The binder covers a surface of a DUF2958 family protein from Halanaerobium that is built mostly of loops, with a strand and a short stretch of helix alongside. Tryptophans and leucines lie there among serines and acidic side chains.

The target's sequence: MKLLTKEIEKKLPAIEEAKNSENCIVQVKYFHPLSSWTWYVAGYTDDHFWGLVDGDFLETGLISLEELKSVKLLGLGVERDLHFEPKPMSEVRKEIQKTRR

The starting design, a helical minibinder of 89 residues: NSPDFISARMARQIRENADKIYKKIAKLMSNPERIDKAMDAFREFYEILGDREKLIRILSSILENEKEYGLTPEARRRLQAMLKELESQ

Computed backbone of the complex, before any changes:
């Protein structure tokens, strides 16, 4: 599955623009089908995304595109959620916190 | 920042939650195109863990709750065959 398309790249602001926005929009969601790890991407510059990472902790950070492409667990890689609708990062945080309880 | 960093953290989480991971693999089988990859994942994870009785219990639980996992007839047959092989050892 292709993680970064030209359409997605066009939607993503530069990382510095996304980091400095109070209402940055998460444009794409990546996940691994066998884990709880999820990446909510709001910015892109060169080979890196920036966004909200729901892994061991819920935190923002840089996400290497090449690292995402290289993830393999039991023969399965990272997938793009094709049904994800873009939304503010604050809404994503609320949804995650409600689900985790 | 290292690529190995994400994979290592995810692998630890997977090993610590074996029952949950097996059940997630089973849910992939609701898509007929993913059945082969799901079966390979069952075998690979079993090779890592080696706990025969756990996999028997989990496969039995999945087969008792086929609707929850959306199992197709092919997926059911594949899991039943795996369970039978494990029980014969």
């Amino acid at each position: 599955m292709k993680l970064l398309t030209k359409e997605i790249e066009k939607k993503l602001p530069a990382i510095e623009e996304a980091k400095n926005s109070e209402n940055c929009i998460v444009q794409v969601k990546y996940f691994h089908p066998l884990s709880s790890w999820t990446w909510y991407v709001a910015g892109y510059t060169d080979d890196h995304f920036w966004g909200l990472v729901d892994g061991d902790f819920l935190e923002t950070g840089l996400i290497s595109l090449e690292e995402l492409k290289s993830v393999k667990l039991l023969g399965l890689g990272v997938e793009r959620d094709l049904h994800f609708e873009p939304k503010p990062m604050s809404e994503v945080r609320k949804e995650i916190q409600k689900t985790r309880r | 920042n290292s690529p190995d960093f994400i994979s290592a953290r995810m692998a630890r989480q997977i090993r610590e939650n074996a029952d949950k991971i097996y059940k997630k693999i089973a849910k992939l089988m609701s898509n007929p195109e993913r059945i082969d990859k799901a079966m390979d994942a069952f075998r690979e994870f079993y090779e890592i863990l080696g706990d025969r009785e756990k996999l028997i219990r989990i496969l039995s639980s999945i087969l008792e709750n086929e609707k929850e996992y959306g199992l197709t007839p092919e997926a059911r047959r594949r899991l039943q065959a795996m369970l039978k092989e494990l029980e014969s050892q």

All structures and binding effects here are computed, not measured, and may be mistaken. Each candidate mutates the reference, the best design so far, and mutations always refer to binder residues.

The first candidate is K24→I + L28→V + F45→M. In helix 2, K24 rests on target L34 and L28 grazes P33, L34 and L76; in helix 3, F45 lies against target L74. Swapped into the reference, the mutations are predicted to impair binding severely. No reliable pose emerges, so the loss cannot be traced to any one of them.

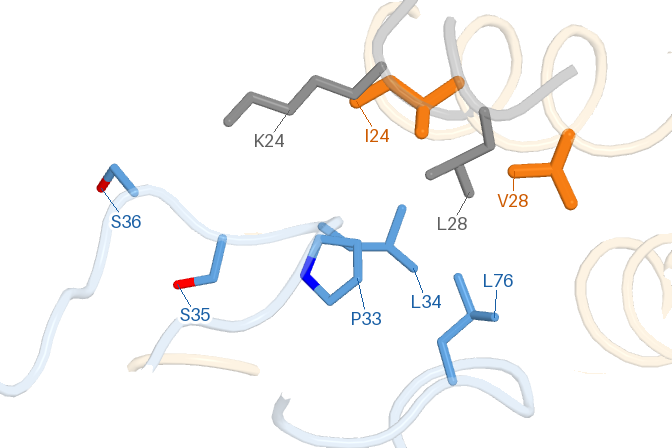
K24→I and L28→V near target P33, L34 and L76, with old side chains gray, new ones orange and target residues blue. Here and below, any dashes link polar atoms that lie close in one sampled model; the description keeps to bonds found in a majority of the models.

Next comes I6→A + I14→V, in helix 1. I6 contacts target W37, W39 and E67, and I14 contacts L73. Set against the reference, the variant is predicted to bind more weakly. Its pose is uncertain, but alanine plausibly leaves the tryptophans poorly covered.

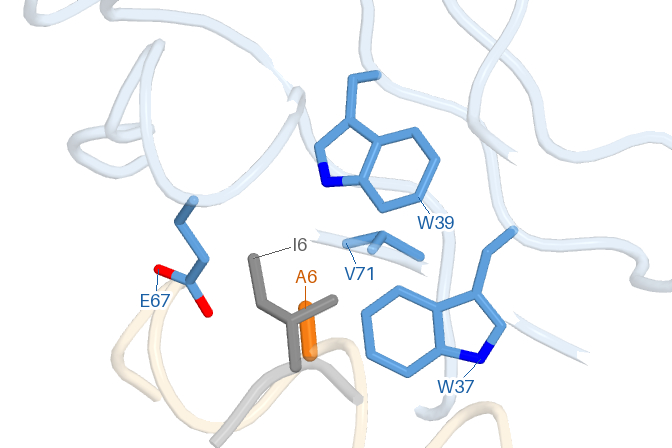
I6→A beside target W37, W39, E67 and V71.

Q13→E alters a helix 1 glutamine that hydrogen-bonds to target S36 and W37. Benchmarked against the reference, it ranks higher for predicted binding and takes its place. The glutamate bonds to target S35 and S36, including the S36 backbone. A carboxylate is a strong hydrogen-bond acceptor, which probably suits this loop's hydroxyls and amides.

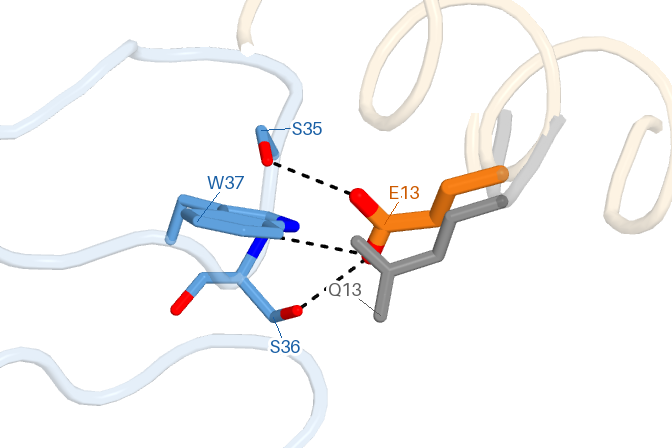
Q13→E beside target S35, S36 and W37.

In D4→P + I25→F + F45→L, D4 brushes target E67, I25 leans on L34 and F45 on L74. Introduced into the reference, the trio sharply impairs predicted binding, and no pose can be trusted. Both severe losses so far replace F45, a hint that its ring matters, though neither isolates it.

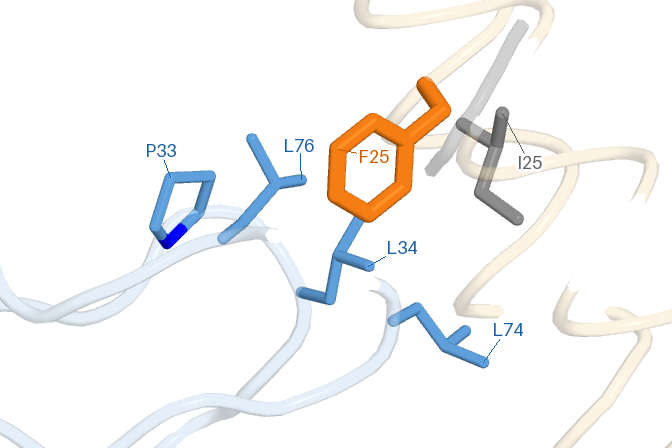
I25→F, laid onto the earlier design's pose, near target P33, L34, L74 and L76.

F5→W + K24→R replaces a phenylalanine whose backbone bonds to target E67 and the lysine resting on L34. Variant and reference are predicted to bind about equally, so the reference stays. W5 reaches target W37, while R24 lies along L34 and S35 and bonds to the L34 backbone. Added contacts need not bring a net gain.

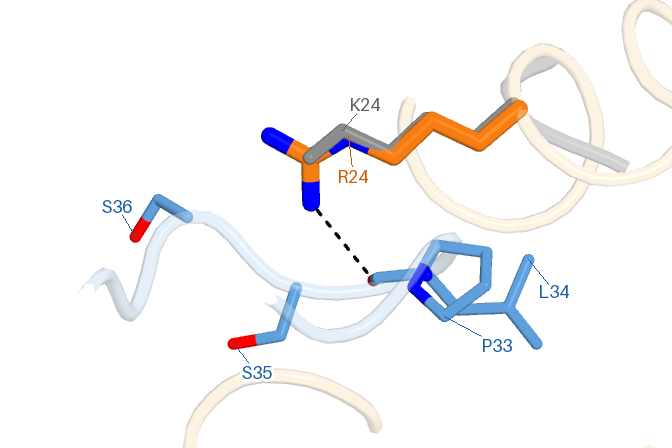
K24→R beside target P33, L34, S35 and S36.

E13→Y + E44→D changes the glutamate bonded to target S35 and S36 and another, in helix 3, lying against L74. Measured by predicted binding, the variant ranks far below the reference. It has no dependable pose. Tyrosine may fit the serine loop badly, and aspartate may fall short of the leucine.

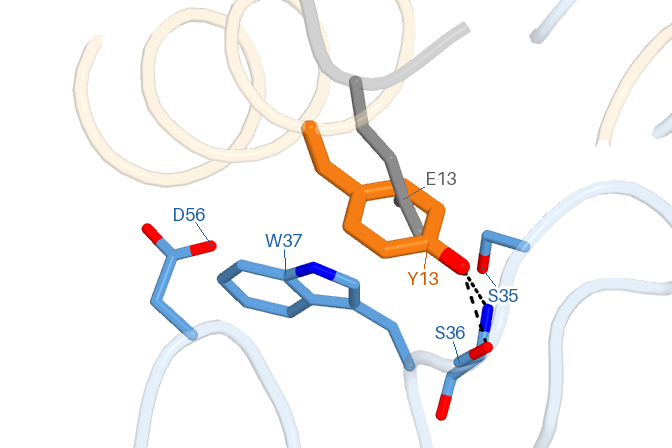
E13→Y near target S35, S36, W37 and D56.

N17→D falls in a binder loop with no lasting hold on the target. Swapped in, it leaves predicted binding essentially unaltered and is not kept. D17 is equally detached, which may explain the indifference, although binder I14 now touches target L74.

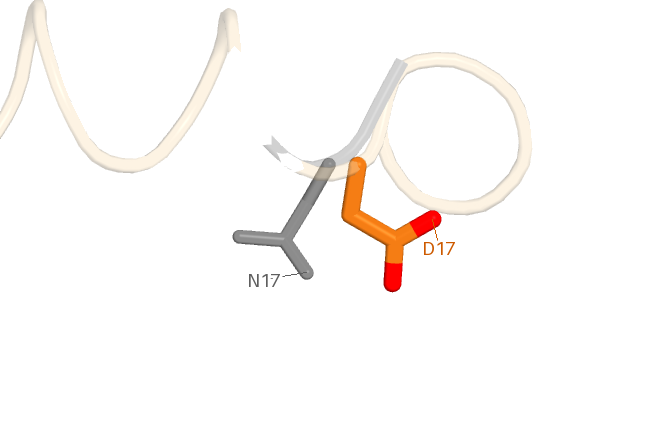
N17→D, with no target residue close enough to be drawn.

I6→M + K24→T alters the isoleucine on target W39 and E67 and the lysine on L34. Compared with the reference, the variant is expected to bind more weakly. M6 extends to target W37 and L68, and T24 still meets L34, so the contacts offer no clear explanation.

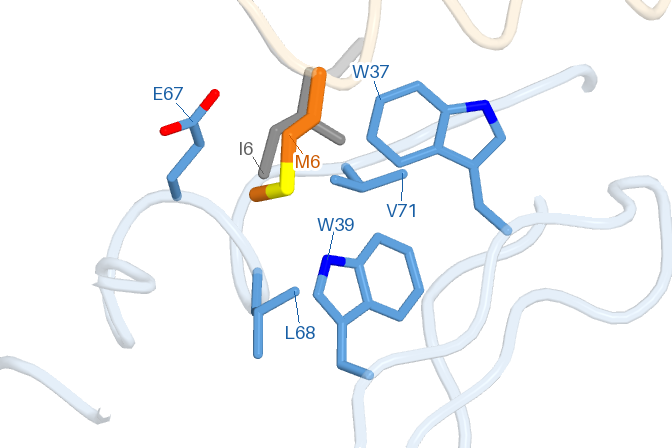
I6→M among target W37, W39, E67, L68 and V71.

E44→Y stands alone, at the glutamate lying against target L74. Benchmarked against the reference, it ranks lower for predicted binding. Tyrosine touches the same leucine and finds no further partner. The flexible glutamate stem may simply fit better than a rigid ring.

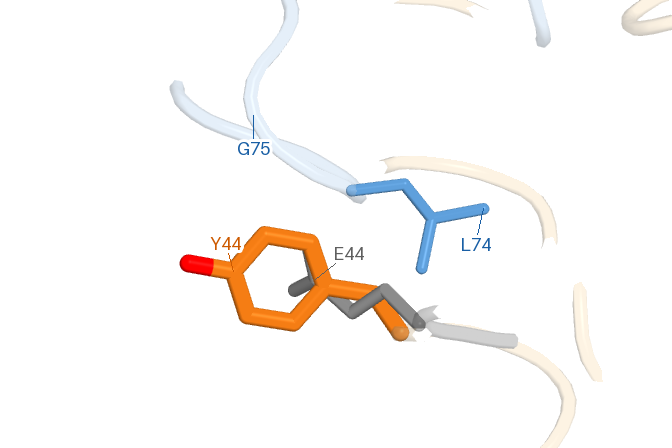
E44→Y beside target L74 and G75.

M10→L + K24→R pairs the lysine on target L34 with a helix 1 methionine nestled among H32, W37, W39, V71 and L73. Placed in the reference, the mutations boost predicted binding, and both are carried forward. L10 keeps those neighbors except V71, and R24 again adds S35 and the L34 backbone. The binder's N1 also reaches target E59, and P3 reaches L62 and I63. Since R24 brought no gain alongside W5, leucine's compact fit among the rings may be responsible, but it is never tried alone.

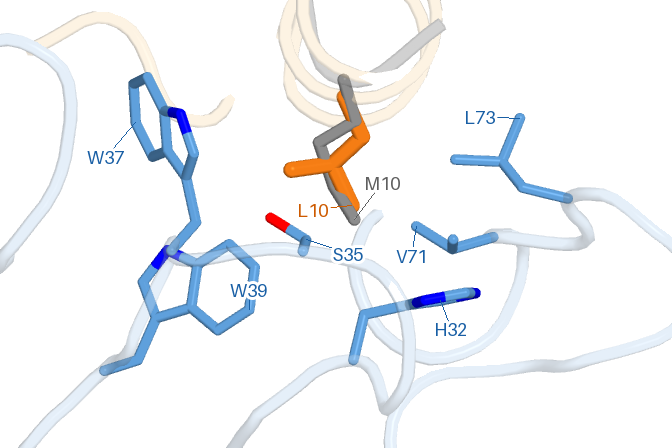
M10→L among target H32, W37, W39, V71 and L73.

In A11→M + I14→A + E68→D, A11 grazes target L73, I14 presses on it, and E68 sits in a loop without steady contact. Against the reference, the variant is predicted to bind more tightly and succeeds it. M11 and A14 both meet L73, while D68 stays clear. Binder S7 now bonds to the target K72 backbone and L28 settles on L34, as the N1 and P3 contacts disappear. Moving bulk one helical turn, from position 14 to 11, may seat the helix better.

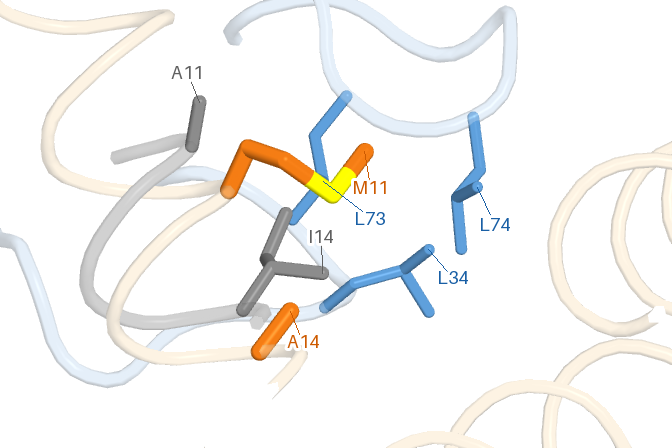
I14→A and A11→M near target L34, L73 and L74.

I6→L + L49→M changes the isoleucine now on target W39, E67 and V71, and a helix 3 leucine with no regular target partner. The variant ranks about level with the reference for predicted binding and is set aside. L6 adds W37 and a backbone hydrogen bond to E67, while M49 remains uninvolved. Either isomer apparently fills position 6 adequately.

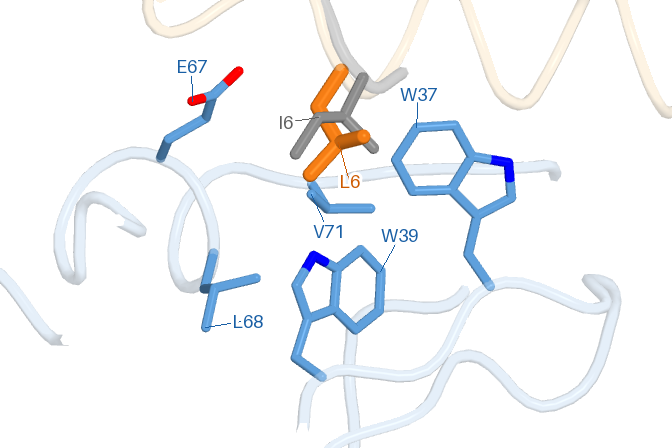
I6→L among target W37, W39, E67, L68 and V71.

F5→R + R24→P replaces a phenylalanine skimming target E67 and the arginine on L34 and S35. Swapped into the reference, the pair greatly impairs predicted binding. R5 still only skims E67; P24 touches L34 but loses S35 and the backbone bond. Proline, lacking an amide hydrogen, may also distort helix 2.

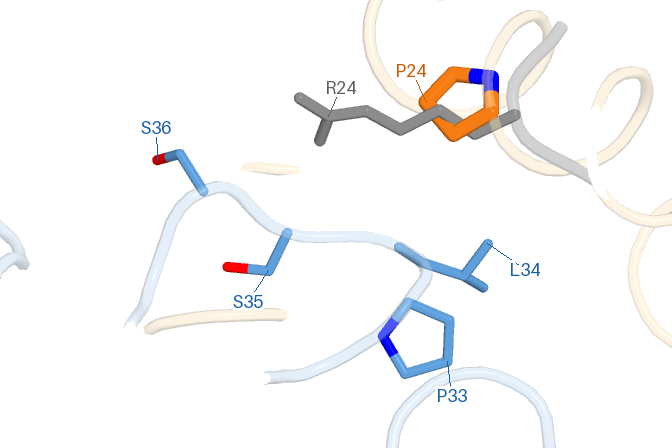
R24→P beside target P33, L34, S35 and S36.

In R9→Y + E13→D + L28→N, R9 lies on target W37 and forms a salt bridge with D56, E13 now just brushes W37, and L28 rests on L34. Relative to the reference, the variant is predicted to bind more weakly. Y9 keeps both partners but trades the salt bridge for a hydrogen bond, D13 loses touch, and N28 only grazes P33 and L34. Lost charge pairing, shorter reach and poorer nonpolar cover could each contribute.

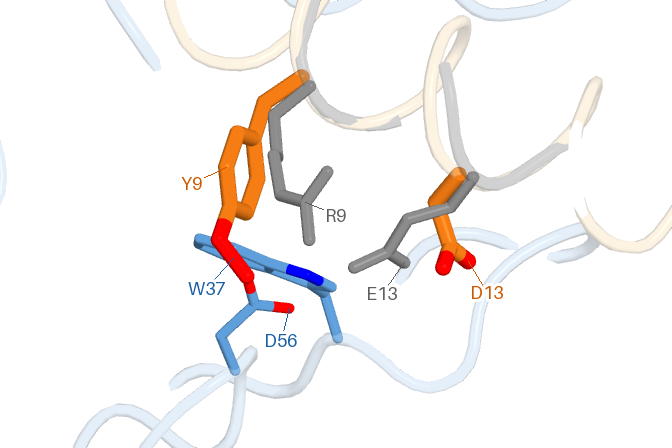
R9→Y and E13→D near target W37 and D56.

I6→L, by itself, revisits the isoleucine on target W39, E67 and V71. It ranks about equally with the reference for predicted binding and is not adopted. Leucine again adds W37, but binder L10 loses target H32 and L28 loses L34, perhaps offsetting the gain.

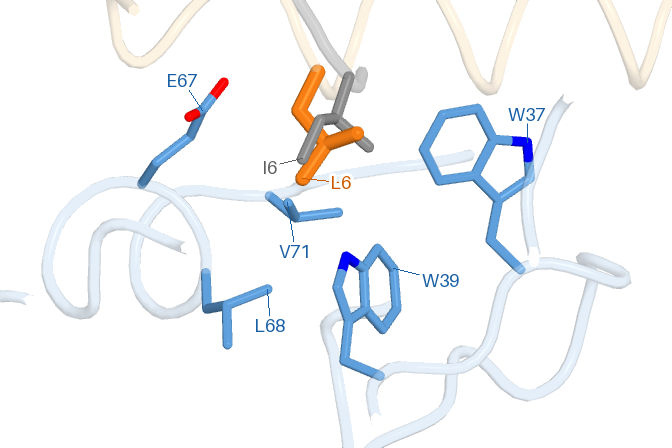
I6→L beside target W37, W39, E67, L68 and V71.

I21→T + R34→M alters a helix 2 isoleucine grazing target L34 and L74 and a helix 3 arginine salt-bridged to E79. Built into the reference, the mutations boost predicted binding and are retained. T21 and M34 only brush target L74 and L76, respectively. Binder E13 settles against S35, while R24 loses its backbone bond. The contacts do not readily explain the gain, but the E79 salt bridge appears dispensable.

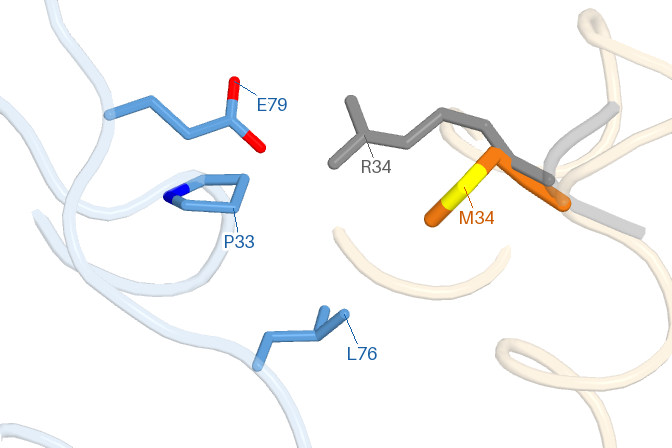
R34→M near target P33, L76 and E79.

L10→I + R24→K changes the leucine among target H32, S35, W37 and W39 and the arginine on L34 and S35. Next to the reference, the variant is expected to bind more weakly. I10 exchanges W39 for L73, and both K24 and binder E13 lose their packing on S35. Branching near the backbone may hinder position 10, or a looser hold on the serine loop may be the cause.

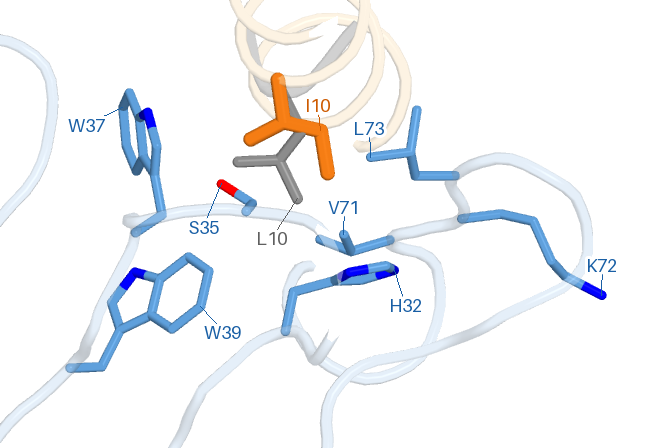
L10→I among target H32, S35, W37, W39 and L73.

The best design overall therefore carries M10→L + A11→M + Q13→E + I14→A + I21→T + K24→R + R34→M + E68→D. It is predicted to bind far better than the start, through a confidently modelled interface.

Its sequence: NSPDFISARLMREARENADKTYKRIAKLMSNPEMIDKAMDAFREFYEILGDREKLIRILSSILENEKDYGLTPEARRRLQAMLKELESQ

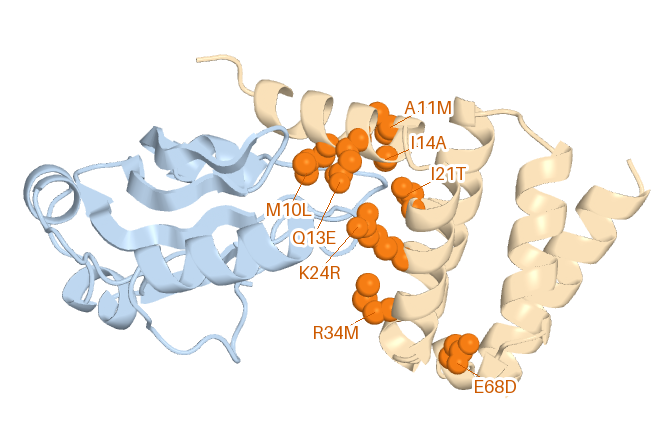
The final complex, with the target pale blue, the binder pale orange and side chains that differ from the start as orange spheres.

For this target, the predictions favor a helix 1 that combines nonpolar cover with well-placed charges. They favor isoleucine or leucine at binder position 6 against target W39 and V71, leucine at 10 among H32, W37 and W39, and methionine at 11, paired with a small residue at 14, by L73. Glutamate at 13, the only gain isolated to one mutation, accepts hydrogen bonds from target S35 and S36. Binder R9 and R12 pair with target D56, and S7 bonds to the K72 backbone.

Beyond that helix, the favored design covers target L34 with R24, I25 and L28, and target L74 with E44 and F45. Tyrosine at 44 is disfavored on its own. On the weaker evidence of combined mutations, the predictions also argue against alanine or methionine at 6, tyrosine or aspartate at 13, proline or a short branched residue at 24, and replacing R9, L28 or F45.